User: The target is a bacterial peptidase S24/S26A/S26B/S26C domain-containing protein.

Target sequence: MENFKTLVEEMKLYFNVTSLEMVAEKLGLKKSTAIGWRQRKRISSHAILKFNQLKYKQNNYINSVDKNLQQTEKINNKDTILIPFYKNYYLSSDFINDNNIIKQTIPFNKNELNNMFNLQEFLKMGIITMIGNSMEPTIKEGEMVVFQKDDSSIEGGIYIVEYQKEILIKRLKKRPLCLISDNKEYPIIDIKKSKELKIIGRIIGAYKIDYKKL

Starting binder: SPAREPISRSILAFQARSVELYELAIGDLRAPASAGDLGAFAETRRELGEVTRETRPSFDEIARRYKSPIAERYTREFDRLEREFHVVAAQ

Predicted structure:
């Protein structure tokens, strides 16, 4: 059935897995659940509901990156930049503008930020928390990932991208065009139609905050 | 309270699809897929219960944040389906 195949490929891309058994596992179900799905050519309705909820939580809790980057430009002063922080989000493939989401920001001193990441320009920056382990050891789950909006691409750079309606953080290889997870347990994603890939921003660095309450 | 925000099409689509899928999932729980297969029923009931608990806060936030008669109707339908789920789950 067309809907079954399309949905399975969407889920595989979202979770960056290669099998229906892994999709079931990522949804919090037993791998054996996939046997029934394959036999019936239908994913159970509660599994699709779970997937729909996961996508909603990631896509709609925080404003779009473009809107928040514009806010960064308005707020900056001479020595300090306020960088939008997206606690639990991915960019939505739905471009409906939601002007009323309250945004968190992290202040940085520009000289300190330059020392951390060797930056000369501070426009259109954002910070996200890394979800999942697909870019380990380069970026560990839970690390703060700093990106800058950049329409250009560099061979081997790490980017936040939209591909087939999914938002991904991956290393870009240009020949052949593909997305690479630095964690080699994850498959390479071949890009068949280059117009389906949208580069949102370049990852310029990552950091973590460690502290103890005494 | 402050004026509620205008609601996007994507949020309404999320609610509509969630309501549709929830009704189908409750229907699957009723299906006599196998009389006497209590393990499969119990596992599906547990899984749907977990998804219900995860989805409810999203509907509550939408109702609190946005002024939309359509979104309010979807929230009422979700409420009705949740009551129906508990009836079916209690068999």
């Amino acid at each position: 059935m067309e809907n079954f195949k399309t949905l399975v490929e969407e889920m595989k891309l979202y979770f960056n897995v290669t099998s229906l058994e892994m999709v079931a596992e990522k949804l919090g179900l037993k791998k054996s659940t996939a046997i029934g799905w394959r036999q019936r050519k239908r994913i159970s309705s509660h599994a699709i509901l779970k997937f729909n909820q996961l996508k909603y939580k990631q896509n709609n809790y925080i404003n779009s990156v473009d809107k928040n980057l514009q806010q960064t430009e308005k707020i900056n002063n001479k020595d300090t930049i306020l960088i939008p922080f997206y606690k639990n989000y991915y960019l939505s493939s739905d471009f409906i503008n939601d002007n009323n989401i309250i945004k968190q920001t992290i202040p940085f001193n520009k000289n300190e930020l330059n020392n951390m990441f060797n930056l000369q320009e501070f426009l259109k920056m954002g910070i996200i928390t890394m979800i999942g382990n697909s870019m380990e050891p380069t970026i560990k789950e839970g690390e703060m990932v700093v990106f800058q909006k950049d329409d250009s691409s560099i061979e081997g750079g790490i980017y936040i991208v939209e591909y087939q309606k999914e938002i991904l953080i991956k290393r870009l290889k240009k020949r052949p065009l593909c997305l690479i997870s630095d964690n080699k347990e994850y498959p390479i994603i071949d890009i068949k139609k280059s117009k389906e890939l949208k580069i949102i921003g370049r990852i310029i660095g990552a950091y973590k905050i460690d502290y103890k309450k005494l | 309270s402050p004026a509620r925000e205008p609601i996007s099409r994507s949020i309404l689509a999320f609610q509509a699809r969630s309501v549709e899928l929830y009704e189908l999932a409750i229907g699957d729980l009723r299906a006599p897929a196998s009389a006497g297969d209590l393990g499969a029923f119990a596992e599906t009931r547990r899984e749907l219960g977990e998804v219900t608990r995860e989805t409810r806060p999203s509907f509550d936030e939408i109702a609190r944040r946005y002024k939309s008669p359509i979104a309010e109707r979807y929230t009422r339908e979700f409420d009705r389906l949740e009551r129906e789920f508990h009836v079916v789950a209690a068999q």

Every structure and binding outcome here comes from computation rather than experiment. What does R9Q do to the binder?

Reply: This mutant is predicted to bind more tightly and becomes the parent sequence, the base for further replacements. Arg9, in binder helix 1, has no steady target contact. Gln9 hydrogen bonds to the target's Phe85 backbone, rests against Tyr86 and Phe95, and pairs backbones with Ile102. The pose shifts, bringing binder Pro6 and Ile7 to target Ile102, and binder Leu12 to target Phe95. A neutral, medium-length side chain may suit this largely hydrophobic patch better than a long, charged one.

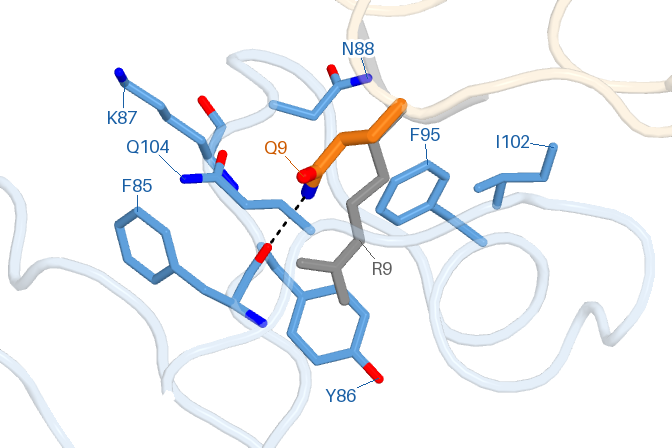
R9Q is shown with the old side chain gray, the new one orange, and target residues including Phe85, Phe95 and Ile102 blue. Throughout, dashed lines are the polar contacts of just the one model drawn; the text goes by what most predictions agree on, which may be fewer bonds.

User: What about I7Y/F14L/V51D?

Reply: It is predicted to bind far more weakly, with no reliable pose. In the parent sequence, loop residue Ile7 touches target Ile101, Phe14 in helix 1 lies against target Asn52, Gln53 and Tyr56, and Val51 in helix 2 meets target Leu49 and Lys50. Burying a charged aspartate could be costly, but no replacement can be singled out.

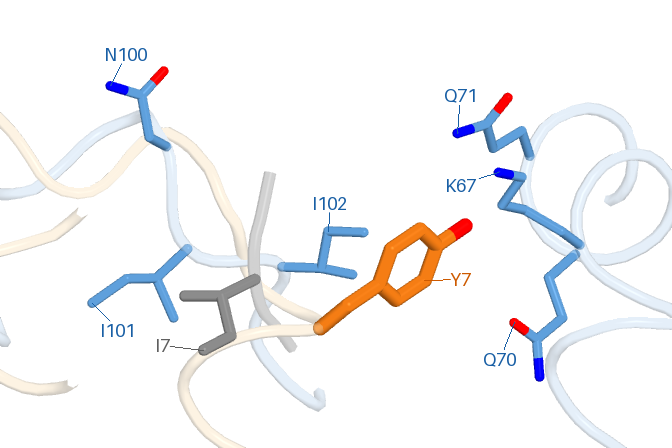
I7Y is shown near target Asn100, Ile101 and Ile102.

User: How does I7E/L48R/R65A fare?

Reply: The combination is predicted to be very harmful, and the binder cannot be placed with confidence. Charges replace hydrophobic Ile7 and helix 2's Leu48, which contact target Ile101 and His46, respectively. That plausibly matters more than losing binder Arg65, which only grazes the target.

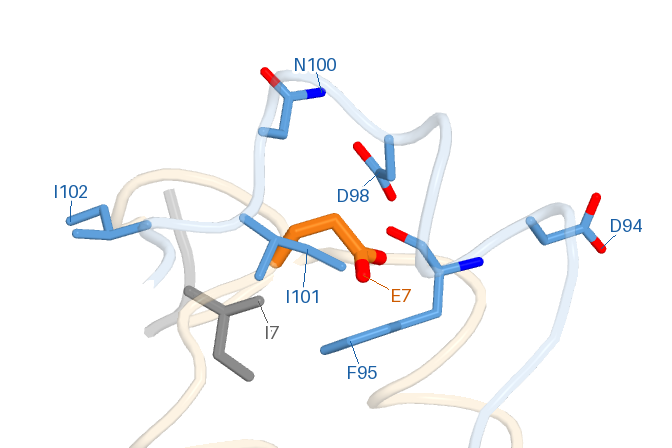
I7E appears with target Asp98, Ile101 and Ile102.

User: And T55S?

Reply: Weaker binding is predicted. Thr55, in binder helix 2, hardly reaches target Gln53, while serine hydrogen bonds to it. The contacts do not explain the loss, so an added hydrogen bond is no guarantee of improvement.

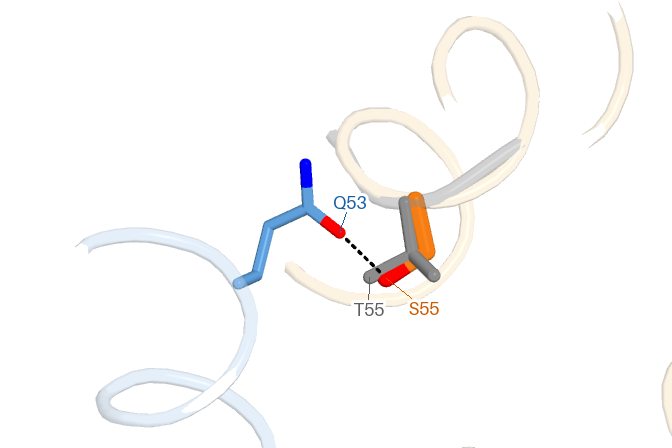
T55S is drawn beside target Gln53.

User: What happens with E5W/F14Y/S58A?

Reply: This mutant is predicted to bind much more weakly and has no dependable pose. It removes the side chains behind binder Glu5's salt bridge to target Lys67 and binder Ser58's hydrogen bond to target Gln53. Those polar losses may contribute, though their effects are not separated from that of F14Y.

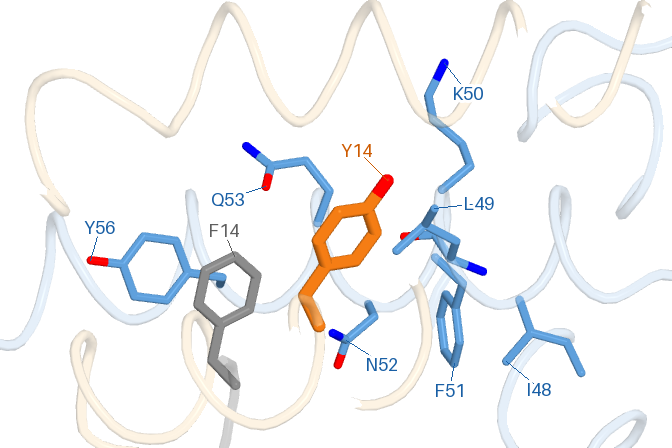
F14Y is shown with target Asn52, Gln53 and Tyr56.

User: What does I7E/Q9S/E47T do?

Reply: It is predicted to be harmful. Binder Glu7 and Ser9 make no lasting contacts, and as the pose shifts, Pro6 and Leu12 also leave the target patch around Phe95, Ile101 and Ile102. In helix 2, Thr47 touches target Leu29 and His46 but lacks glutamate's hydrogen bond to the histidine. Releasing the hydrophobic patch seems a likely cause.

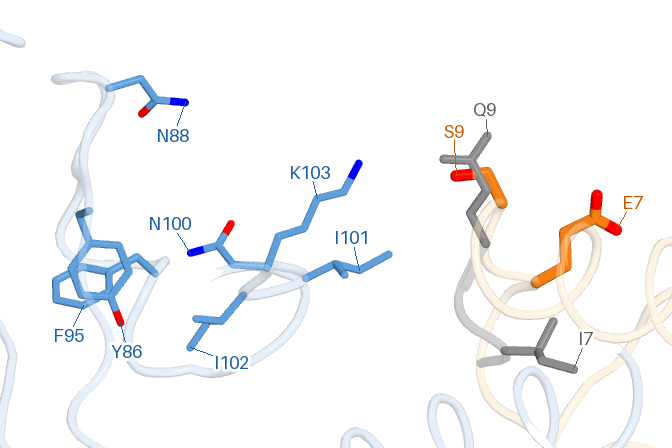
Q9S and I7E appear near target Phe95, Ile101 and Ile102.

User: How about F14I/L48K/I70V?

Reply: Far weaker binding is predicted, without a trustworthy pose. The binder loses its aromatic ring beside target Tyr56, gains a charge where Leu48 meets target His46, and shortens helix 3's Ile70, which sits against target Asp94 and Phe95. Any of these could disturb packing.

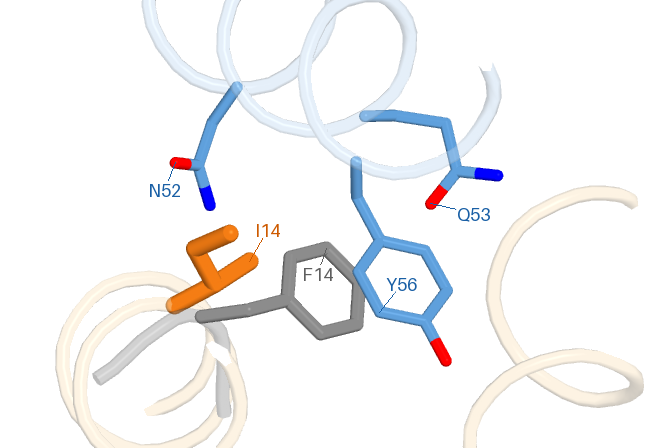
F14I is drawn with target Asn52, Gln53 and Tyr56.

User: And I7V/F14Y/L24Q?

Reply: These replacements are predicted to be harmless but bring no clear gain, so the parent sequence stays. Binder Val7 keeps isoleucine's contact with target Ile101 and its backbone hydrogen bond to Ile102. Binder Tyr14 preserves the ring's packing and hydrogen bonds to target Gln53, while Gln24 in helix 1 bonds to target Ser45. Tyrosine can therefore be accommodated at position 14, which suggests it is not the sole problem in E5W/F14Y/S58A.

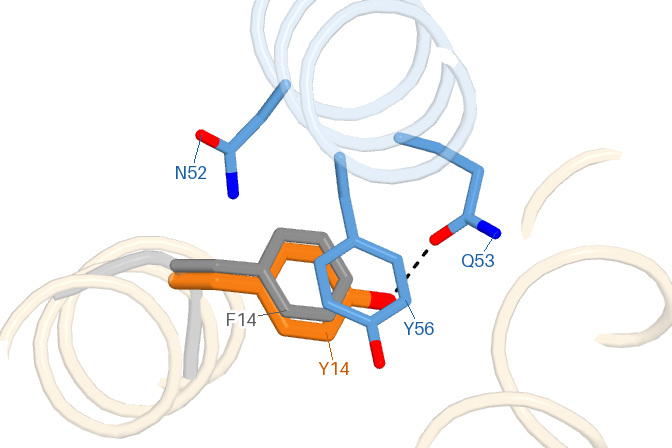
F14Y appears alongside target Asn52, Gln53 and Tyr56.

User: What is the effect of Y74W?

Reply: The mutant is predicted to bind more weakly. Either ring at this position in binder helix 3 only brushes target Tyr90. Elsewhere, binder Gln9 gains a hydrogen bond to the target's Gln104 backbone, and binder Ala13 meets target Tyr89. These contacts leave the decline unexplained.

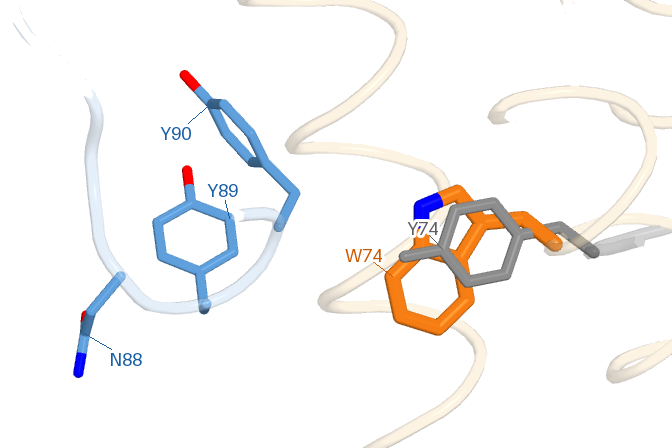
Y74W is shown near target Asn88, Tyr89 and Tyr90.

User: What about I7R/L21F/Y74M?

Reply: Together they are predicted to be very harmful. Phe21, in binder helix 1, keeps leucine's contacts with target Ile48 and Leu49 and adds Ser45, but binder Arg7 and Met74 hold no steady contact. The pose shifts, and despite new contacts elsewhere, binder Gln9 leaves target Phe95 and Ile102. A charge at position 7 may again disfavor that patch, or the larger ring may displace the helix.

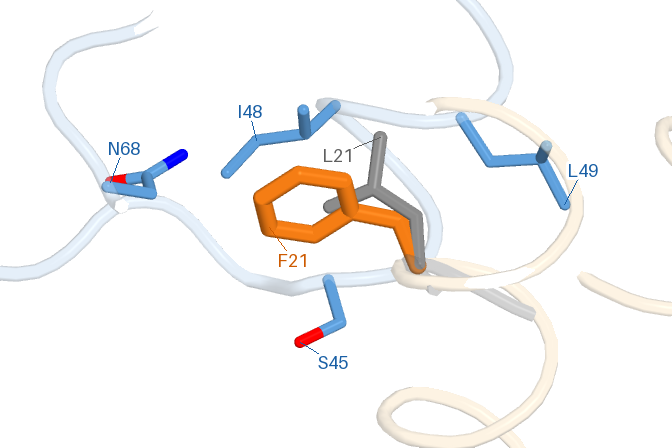
L21F is drawn with target Ser45, Ile48 and Leu49.

User: How does L24A fare?

Reply: Predicted binding is about the same, and the replacement is not kept. Leucine and alanine both merely skim target Ser45, while binder Ala13 gains contact with target Tyr90. Position 24 appears to lie at the rim, where side-chain size matters little.

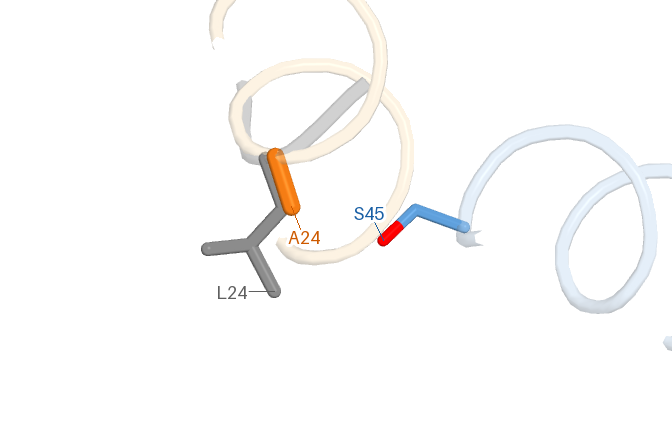
L24A appears beside target Ser45.

User: And E5Y/A25F/Y74F?

Reply: This mutant is predicted to bind far more weakly, and no convincing pose emerges. Ala25, in binder helix 1, sits against target Ser45 and His46, where phenylalanine may not fit. The binder also loses Glu5's salt-bridging charge and Tyr74's hydroxyl, so crowding is only one possible cause.

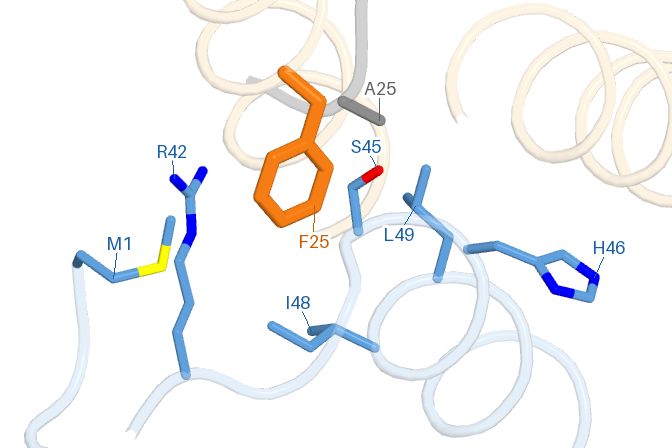
A25F is shown with target Arg42, Ser45 and His46.

User: What happens with S34D/A40G/E47Y?

Reply: It is predicted to bind more tightly and becomes the parent sequence, retaining R9Q. Binder Glu47 touches target Leu29 and hydrogen bonds to His46. Tyrosine instead spreads across target Leu27, Leu29, His46 and Lys50 and hydrogen bonds to the Leu27 backbone, although binder Leu48 loses its contact with target His46. Binder loop positions 34 and 40 have no steady contacts before or after. The ring's broader packing is thus the likeliest explanation, though no mutant isolates E47Y.

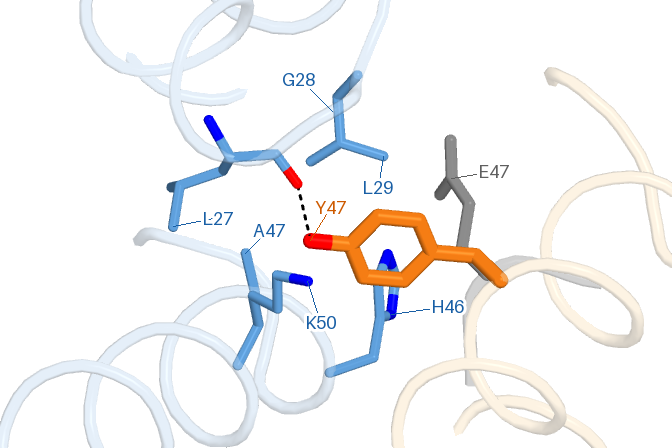
E47Y is drawn with target Leu27, Leu29, His46 and Lys50.

User: What does Q9S do alone?

Reply: It is predicted to be harmful. In this parent sequence, Gln9 rests on target Phe95 and pairs backbones with Ile102, and serine does neither. Binder Ile7 also loses its backbone bond to target Ile102, and binder Ile70 leaves target Phe95. Serine seems too short to supply the packing that steadies this region.

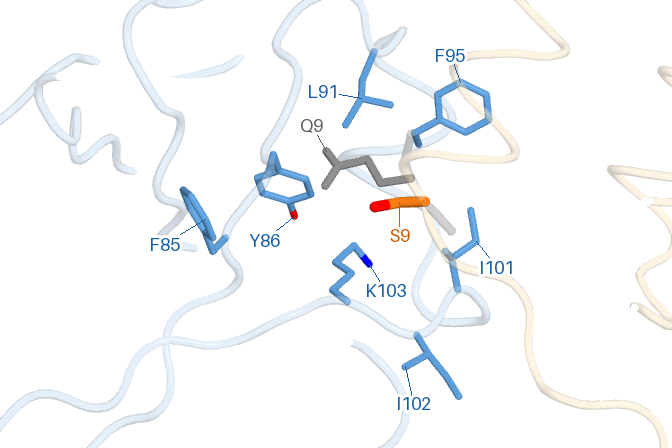
Q9S appears near target Phe95, Ile101 and Ile102.

User: And F14I alone?

Reply: Much weaker binding is predicted. Binder Ile14 keeps the backbone hydrogen bond to target Asn52 and the contact with Tyr56, but loses the ring's packing against Asn52 and Gln53. Binder Ile62 gains contact with target Tyr56, while binder Tyr47 stops packing against target Leu27. A branched aliphatic side chain apparently cannot cover this surface as a flat ring does.

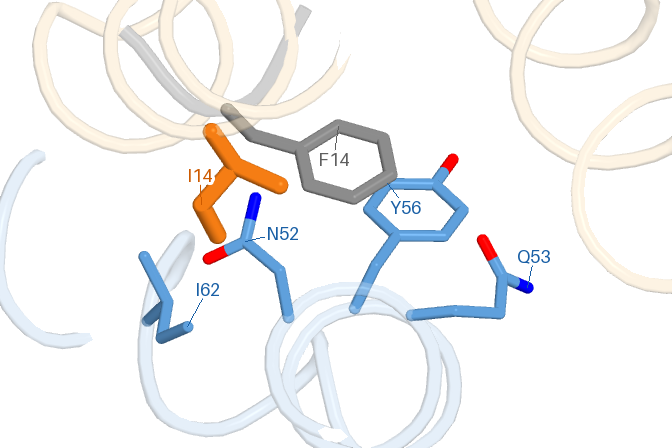
F14I is shown beside target Asn52, Gln53 and Tyr56.

User: Which design is best overall?

Reply: R9Q/S34D/A40G/E47Y, which is predicted to bind far more tightly than the starting binder and has a confidently modelled interface.

Final sequence: SPAREPISQSILAFQARSVELYELAIGDLRAPADAGDLGGFAETRRYLGEVTRETRPSFDEIARRYKSPIAERYTREFDRLEREFHVVAAQ

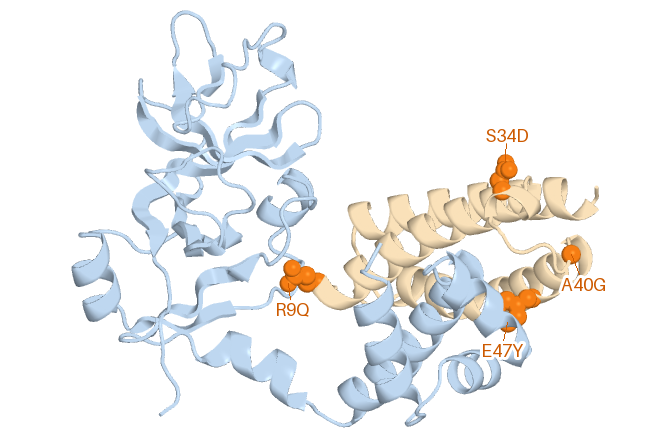
The whole complex shows the target in pale blue and the binder in pale orange, with side chains that differ from the start as orange spheres.

User: What does this target want from a binder?

Reply: The predictions favor covering both the target helix from Ser45 to Tyr56 and the patch around Phe95, Ile101 and Ile102. Along the helix, they favor an aromatic ring at binder position 14 and probably tyrosine at 47. Binder Leu21, Tyr22, Ala25 and Val51 supply packing, while Ser18, Glu54 and Ser58 make polar links to target Asn52, Lys50 and Gln53, though none of these is varied alone.

At the patch, they favor glutamine at binder position 9 and isoleucine or valine at 7, both pairing backbones with target Ile102, supported by binder Leu12 and Ile70. Binder position 24 appears tolerant.

They disfavor isoleucine at binder position 14, arginine or serine at 9, serine at 55 and tryptophan at 74. Charges at 7, 48 or 51 and bulky rings at 5, 21 or 25 also look risky, but that evidence comes only from combined replacements.